Nanobody substitutions against the mitochondrial protease ATP23

The target was the mitochondrial inner membrane protease ATP23 from Fungi incertae sedis: MYRNPNPASTGYSEAQCTKEIASVLEDPRVHFLLYAIRKQAKKSLVKGLTCRSCVDTVQAGRFGYYDPQNKRIVVCCEAIRSRKDLEETVIHELVHAYDAGRAGTFTTPCHNVACSEIRASALGQCANVWPLVRKRECARREAINSTRSHCKNAEQVVNEVFENCFKDTSPFPPS

The starting nanobody, numbered sequentially along its chain: QVQLQESGGGLVQPGGSLRLSCAASGTSIKNKLMGWYRQAPGKERELVASISSQSLILYAESVEGRFTISRDNVKNTLYLQMNSLKPEDTAMYYCRDMNTGSWGQGTQVTVSS

Backbone model:
Amino acid sequence: MYRNPNPASTGYSEAQCTKEIASVLEDPRVHFLLYAIRKQAKKSLVKGLTCRSCVDTVQAGRFGYYDPQNKRIVVCCEAIRSRKDLEETVIHELVHAYDAGRAGTFTTPCHNVACSEIRASALGQCANVWPLVRKRECARREAINSTRSHCKNAEQVVNEVFENCFKDTSPFPPS
Amino acid sequence: QVQLQESGGGLVQPGGSLRLSCAASGTSIKNKLMGWYRQAPGKERELVASISSQSLILYAESVEGRFTISRDNVKNTLYLQMNSLKPEDTAMYYCRDMNTGSWGQGTQVTVSS
């Protein structure tokens, strides 16, 4: 997940991020998503979560990421400036973990990456954006930005799958 | 009344291993947010690892890859397996029921040559 940090505030320390995440994992929306991930036959989150600095890494500029090879989530503590940022980041990355535990909807890897970015943004940092037209703009913009690091033609790919993926609120019930 | 009793601490050389245990009574640790904290001299207690009510594991960066938190619901016991120990892991280690805020008495871990 990419967003420019607020320049008027400092990021969390690793210790503060670790402390805050423990309570975020008990948030009702997070709890529901974790329950759904646990029910999947394919395990996607075996190594759990950790906070660390992503400065001077290939992940610099992200709030967090899901690592499918190691089956873990990393939260980039220097990018987190509020409890809200942390909650949105955790939900965003958990949606990727959920998607990794289920079969892809599309035949190409890029379309599946774009689909998961649309869903993670719509259910995470864009979840409370209203009216619906602005929520759709938020999810589309965020997904294009995130998909660029994985795929050529990210804007085209995101637009091709947007409607199918935006309306897919799994595991949450339709709104 | 909730009671948490830690054990398994001691003196080890760098690179060594210890397994800490936290026996709980007066509450079940199943489906609870449980954690291990540590406090080095002159420092505040810090969260080292936790296991959420849905069993998602969280590690501090400083211990990720070296420590493993787990629980045994039959024995009602929380564990911390500590491998590749370093001098900076020296601290008093505490078990916590993070839902109620209850603490154990702690067990000392000292990593020194």

All structures and effects here were computed by comparing modelled interfaces, and none was measured.

The first candidate carried L58H in CDR2, where the binder's Leu58 lay against target Thr18, Ile21, Ala22 and Leu49. By the model, it was far less likely to bind than the starting design. No reliable complex emerged, but a polar ring is plausibly a poor match for this mostly hydrophobic patch between a helix and a strand.

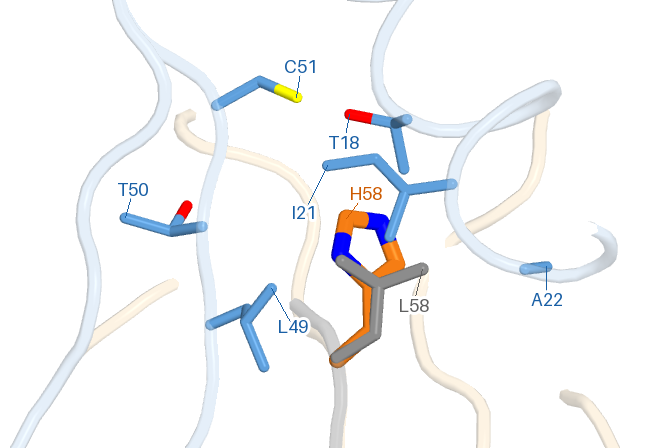
L58H laid onto the earlier pose near target Thr18, Ile21, Ala22 and Leu49, with the old side chain gray, the new one orange and target residues blue. Here and below, any dashes link polar atoms that lie close in one sampled model; only those that persist from model to model count as bonds in the text.

Next came Q54A, also in CDR2. Gln54 had hydrogen-bonded to target His31 and Arg38 and touched Leu34 and Tyr35. Predicted affinity rose, and this became the current lead. Ala54 still rested on His31, while the backbone at binder positions 54 and 55 now hydrogen-bonded to Arg38. A smaller side chain may have let the loop settle against the helix.

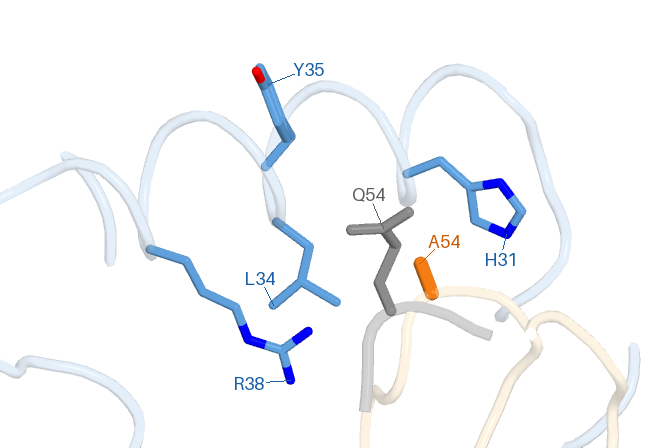
Q54A with target His31, Leu34, Tyr35 and Arg38.

S53A removed the hydroxyl of CDR2 Ser53, which hydrogen-bonded to target Glu26 and His31, while its backbone also bonded to Glu26. The result was a much poorer predicted binder than the current lead. The model could not place it with confidence, suggesting that the hydroxyl helped anchor the loop.

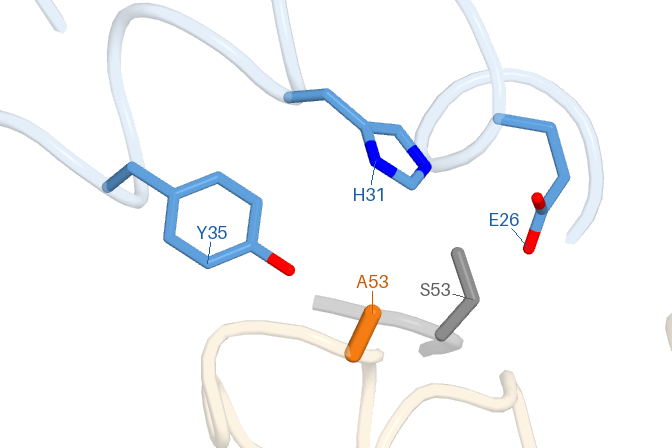
S53A with target Glu26, His31 and Tyr35.

S50R and S53N were tried together in CDR2. Ser50 only grazed target Ala22, and Ser53 made the bonds to Glu26 and His31. Predicted affinity fell sharply, and the binding mode was uncertain. Arginine may have been too bulky, or asparagine unable to reproduce serine's geometry, but the pair did not separate these possibilities.

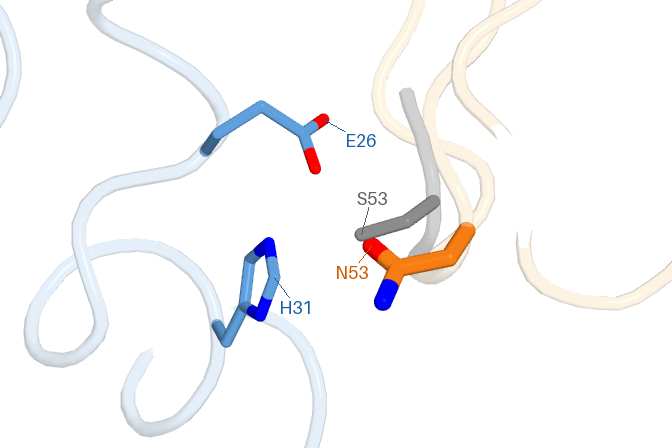
S53N laid onto the earlier pose near target Glu26 and His31.

L56A shortened a CDR2 side chain that touched target Leu25, Leu34 and Leu49. This candidate was far more likely to bind, by the model, and became the current lead, carrying Ala54 with it. Ala56 kept Leu25 and Leu34 but no longer reached Leu49. Binder Ser55 now bonded to Arg38 through its side chain instead of its backbone, and binder Glu61 sat near the like-charged target Glu14. These contacts hardly explain so large a gain, though leucine may have crowded the hydrophobic surface.

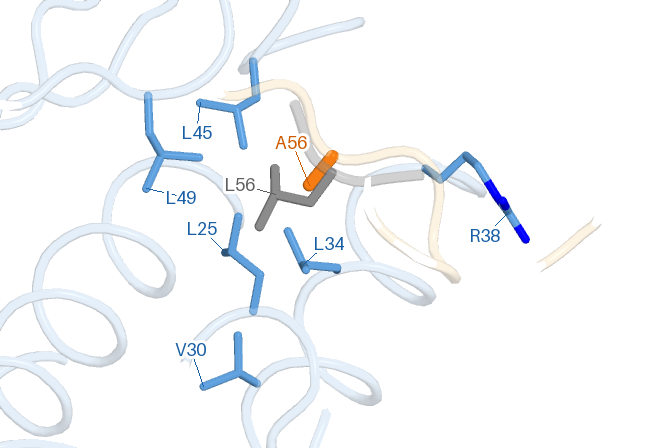
L56A with target Leu25, Leu34, Arg38 and Leu49.

With A54W, tryptophan replaced an alanine that touched target His31 and Leu34 and bonded to Arg38 through its backbone. Predicted affinity dropped far below that of the current lead. There was no dependable pose to inspect, but the result fitted the idea that this spot against the helix has little room.

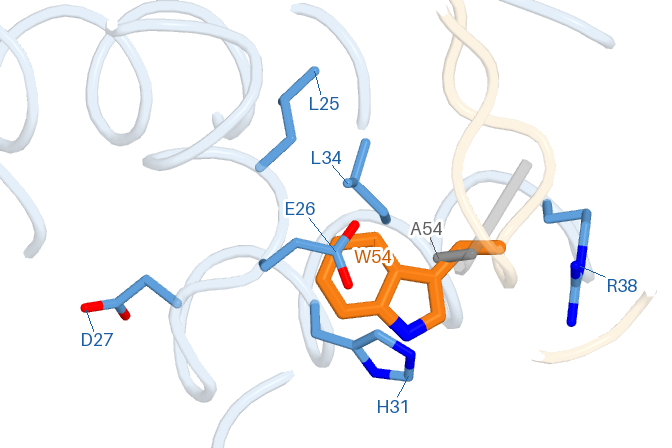
A54W laid onto the earlier pose near target Glu26, His31, Leu34 and Arg38.

S52Y changed a CDR2 serine that made only glancing contact with target Leu25, Glu26 and Leu34. The model judged it much less likely to bind and settled on no clear complex. Light contact need not mean spare space, and the ring probably could not fit between loop and helix.

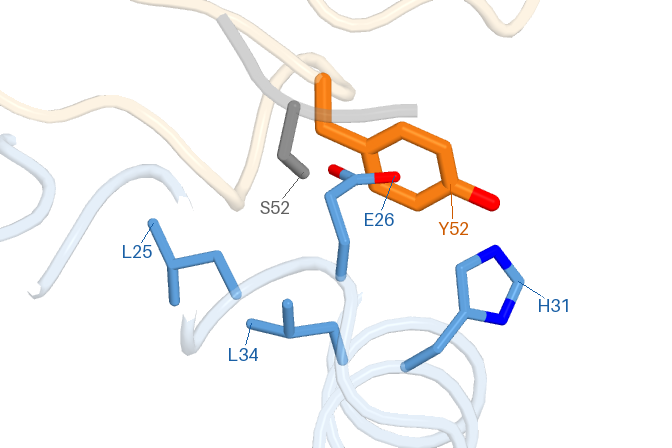
S52Y laid onto the earlier pose near target Leu25, Glu26, His31 and Leu34.

L58T put a short, branched, polar residue where leucine spanned target Thr18, Ile21, Ala22 and Leu49. It made a far poorer predicted binder. Thr58 retained only Ile21, and although binder Leu33 picked up Ala22, Ser55 lost its bond to Arg38. Threonine presumably left the patch underfilled.

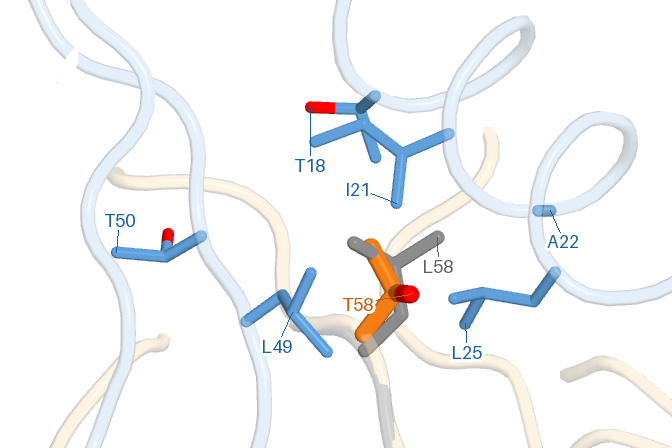
L58T with target Thr18, Ile21, Ala22 and Leu49.

The next candidate combined S52H with A56L, replacing the serine that brushed target Leu25, Glu26 and Leu34 and the alanine that rested on Leu25 and Leu34. Predicted affinity fell steeply, with no trustworthy pose. Either could have been responsible, since leucine had already fared worse than alanine at 56 and histidine added bulk at 52.

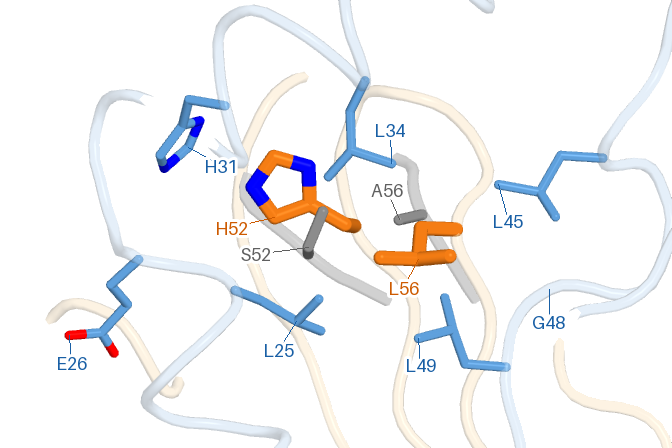
S52H and A56L with target Leu25, Glu26, His31, Leu34 and Leu49.

L58I swapped the leucine touching target Thr18, Ile21, Ala22 and Leu49 for its isomer. By the model, binding became far less likely. Ile58 kept Ile21 and Ala22 and reached Leu25, as did binder Ser52, but it lost Thr18 and Leu49. With size and hydrophobicity essentially unchanged, the likely cause was branching closer to the backbone.

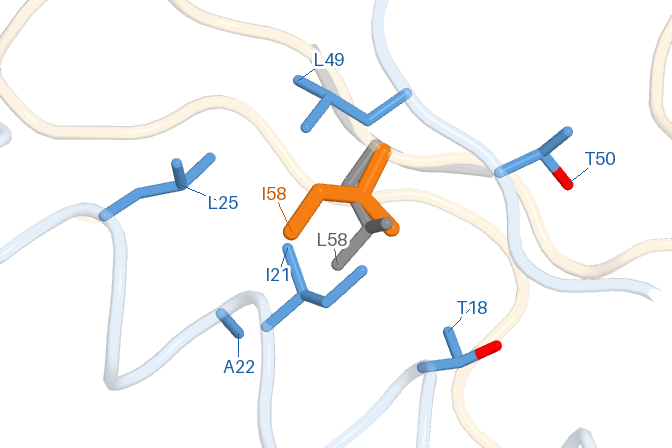
L58I with target Thr18, Ile21, Ala22, Leu25 and Leu49.

L58M offered the same four target residues a flexible, unbranched side chain in place of leucine. This was a much poorer predicted binder than the current lead. Met58 touched Thr18 and Ile21 but missed Ala22 and Leu49, suggesting that leucine's forked tip was what covered the helix and strand at once.

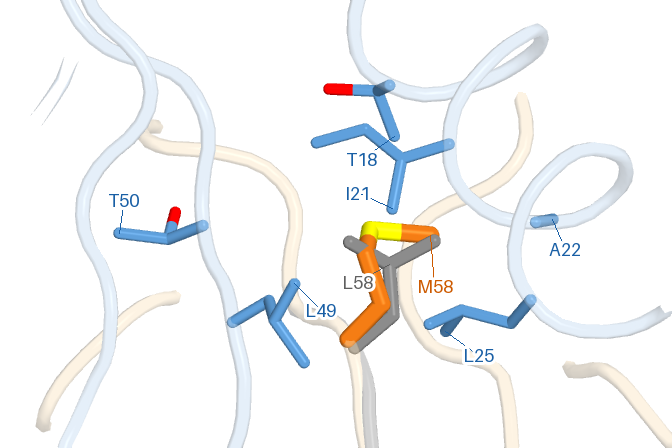
L58M with target Thr18, Ile21, Ala22 and Leu49.

S53K placed a positive charge where serine hydrogen-bonded to target Glu26 and His31. Predicted affinity fell a long way. Lys53 kept the backbone bond to Glu26 and formed a salt bridge with it, but the hydroxyl's bonds were gone. An ion pair on a long, mobile side chain apparently could not replace serine's short-range fit.

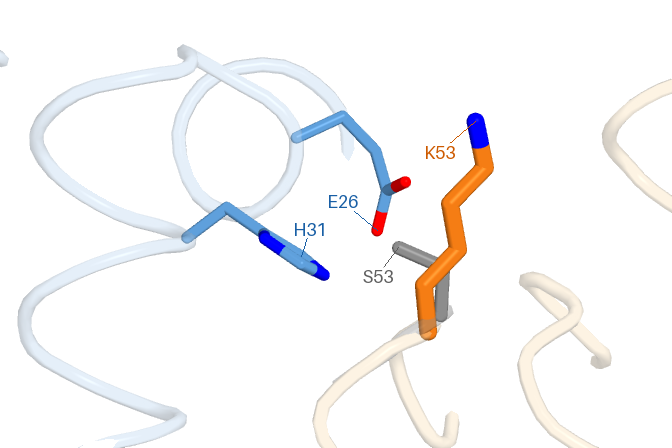
S53K with target Glu26 and His31.

L58Y introduced an aromatic ring at the leucine's contact with target Thr18, Ile21, Ala22 and Leu49. The candidate was far less likely to bind, by the model, which found no convincing placement. Tyrosine was probably too long and flat for the space.

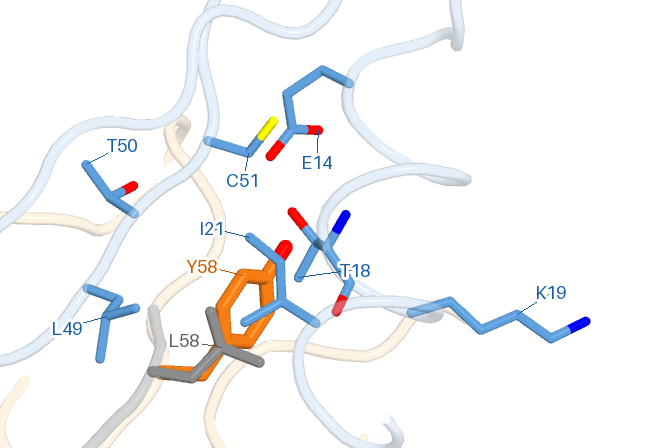
L58Y laid onto the earlier pose near target Glu14, Thr18, Ile21 and Leu49.

S52T added a methyl group to the serine lying lightly against target Leu25, Glu26 and Leu34. A far poorer predicted binder resulted. Thr52 made firmer contact with Leu25, but binder Ser53 lost its backbone and side-chain bonds to Glu26, and Ala54 came away from His31. Even this little extra bulk seemed to displace the loop.

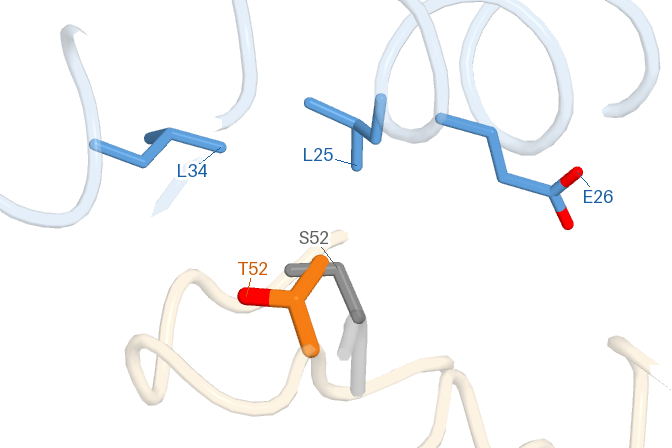
S52T with target Leu25, Glu26 and Leu34.

L33Y was in CDR1, where Leu33 leaned on target Glu26. Predicted affinity stayed about the same, and the current lead was kept. Tyr33 still touched Glu26, added contact with Ala22 and hydrogen-bonded to its backbone. Binder Ser52 moved onto Leu25, while Ser53 lost its bond to His31, so gains and losses may have cancelled.

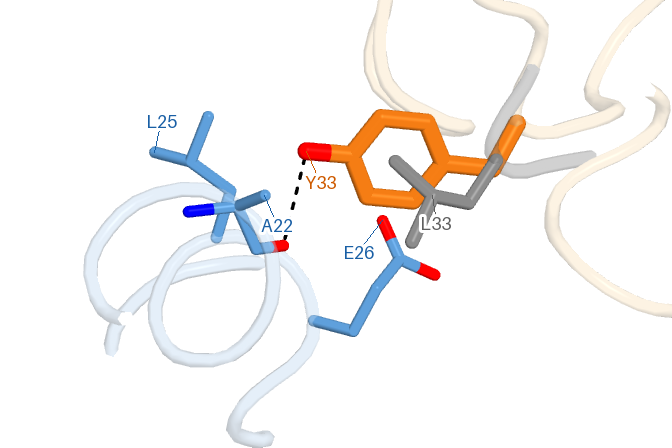
L33Y with target Ala22, Leu25 and Glu26.

L33N came paired with S55L, changing the leucine beside target Glu26 and the CDR2 serine that touched and hydrogen-bonded to Arg38. By the model, the pair was about as likely to bind as the current lead and was not carried forward. Asn33 stayed against Glu26, and Leu55 lay along Arg38 without the hydrogen bond. Again Ser52 gained Leu25 and Ser53 lost His31. Both positions appeared tolerant, although opposing effects could have been hidden.

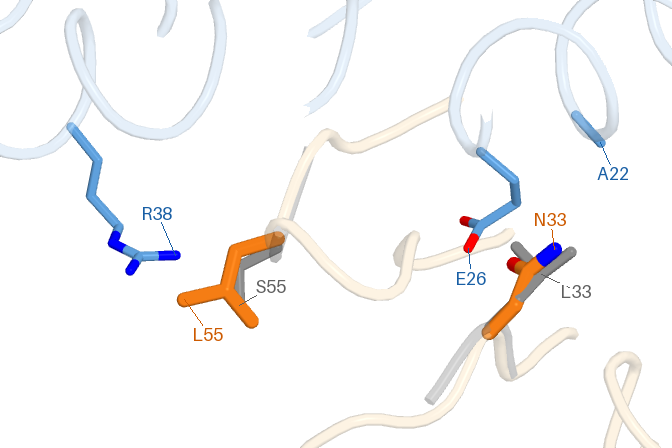
L33N and S55L with target Ala22, Glu26 and Arg38.

A54S and L58Y together replaced the alanine beside target His31, Leu34 and Arg38 and the leucine over Thr18, Ile21, Ala22 and Leu49. Predicted affinity fell heavily, and the complex was too uncertain to interpret. L58Y had done the same alone, so this said little about serine at 54.

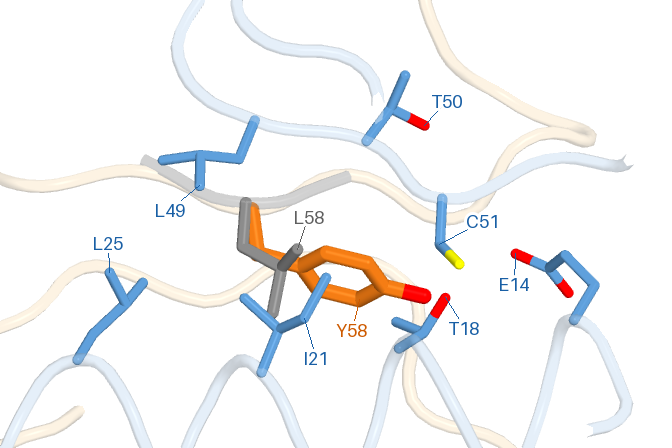
L58Y laid onto the earlier pose near target Thr18, Ile21, Leu25 and Leu49.

L33A and S55D shortened the leucine against target Glu26 and put a carboxylate where serine hydrogen-bonded to Arg38. This was a better predicted binder and became the current lead. Ala33 still touched Glu26, and Asp55 formed a salt bridge with Arg38. Binder Ser52 gained contact with Leu25, while Tyr59 lost a backbone bond to target Thr50. Charge pairing was a plausible source of the gain, but neither substitution was tested alone.

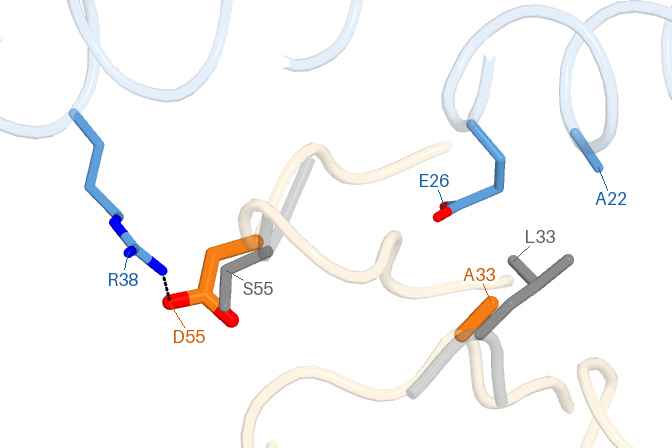
L33A and S55D with target Ala22, Glu26 and Arg38.

That candidate was the best overall, combining L33A, Q54A, S55D and L56A. It had a confidently modelled interface and was a far better predicted binder than the start.

Its sequence was: QVQLQESGGGLVQPGGSLRLSCAASGTSIKNKAMGWYRQAPGKERELVASISSADAILYAESVEGRFTISRDNVKNTLYLQMNSLKPEDTAMYYCRDMNTGSWGQGTQVTVSS

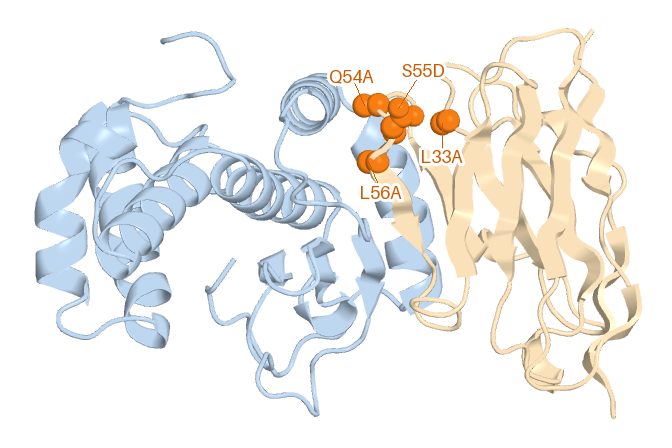
The final complex, with the target pale blue, the binder pale orange and the side chains that differ from the start as orange spheres.

Against this target, the predictions favored a compact CDR2 fitted closely to the helical surface. Binder position 58 needed leucine to cover target Thr18, Ile21, Ala22 and Leu49, and position 53 needed serine to bond with Glu26. Serine was also preferred at 52, next to Leu25. Alanine suited 54 and 56, facing Leu25, His31 and Leu34. Position 33 accepted varied side chains, and aspartate at 55 complemented Arg38, though its benefit was seen only alongside Ala33.

The final model also retained backbone hydrogen bonds from binder Ile57 and Tyr59 to target Leu49, along with framework contacts from Leu47 to Thr18, Glu61 to Arg52, and Glu64 to Thr50 and Arg72. Those positions were never varied, so their importance was untested. The predictions argued against added bulk at 52, 54 or 56, against trading the Ser53 hydroxyl even for a salt bridge, and against treating isoleucine or methionine as equivalent to Leu58.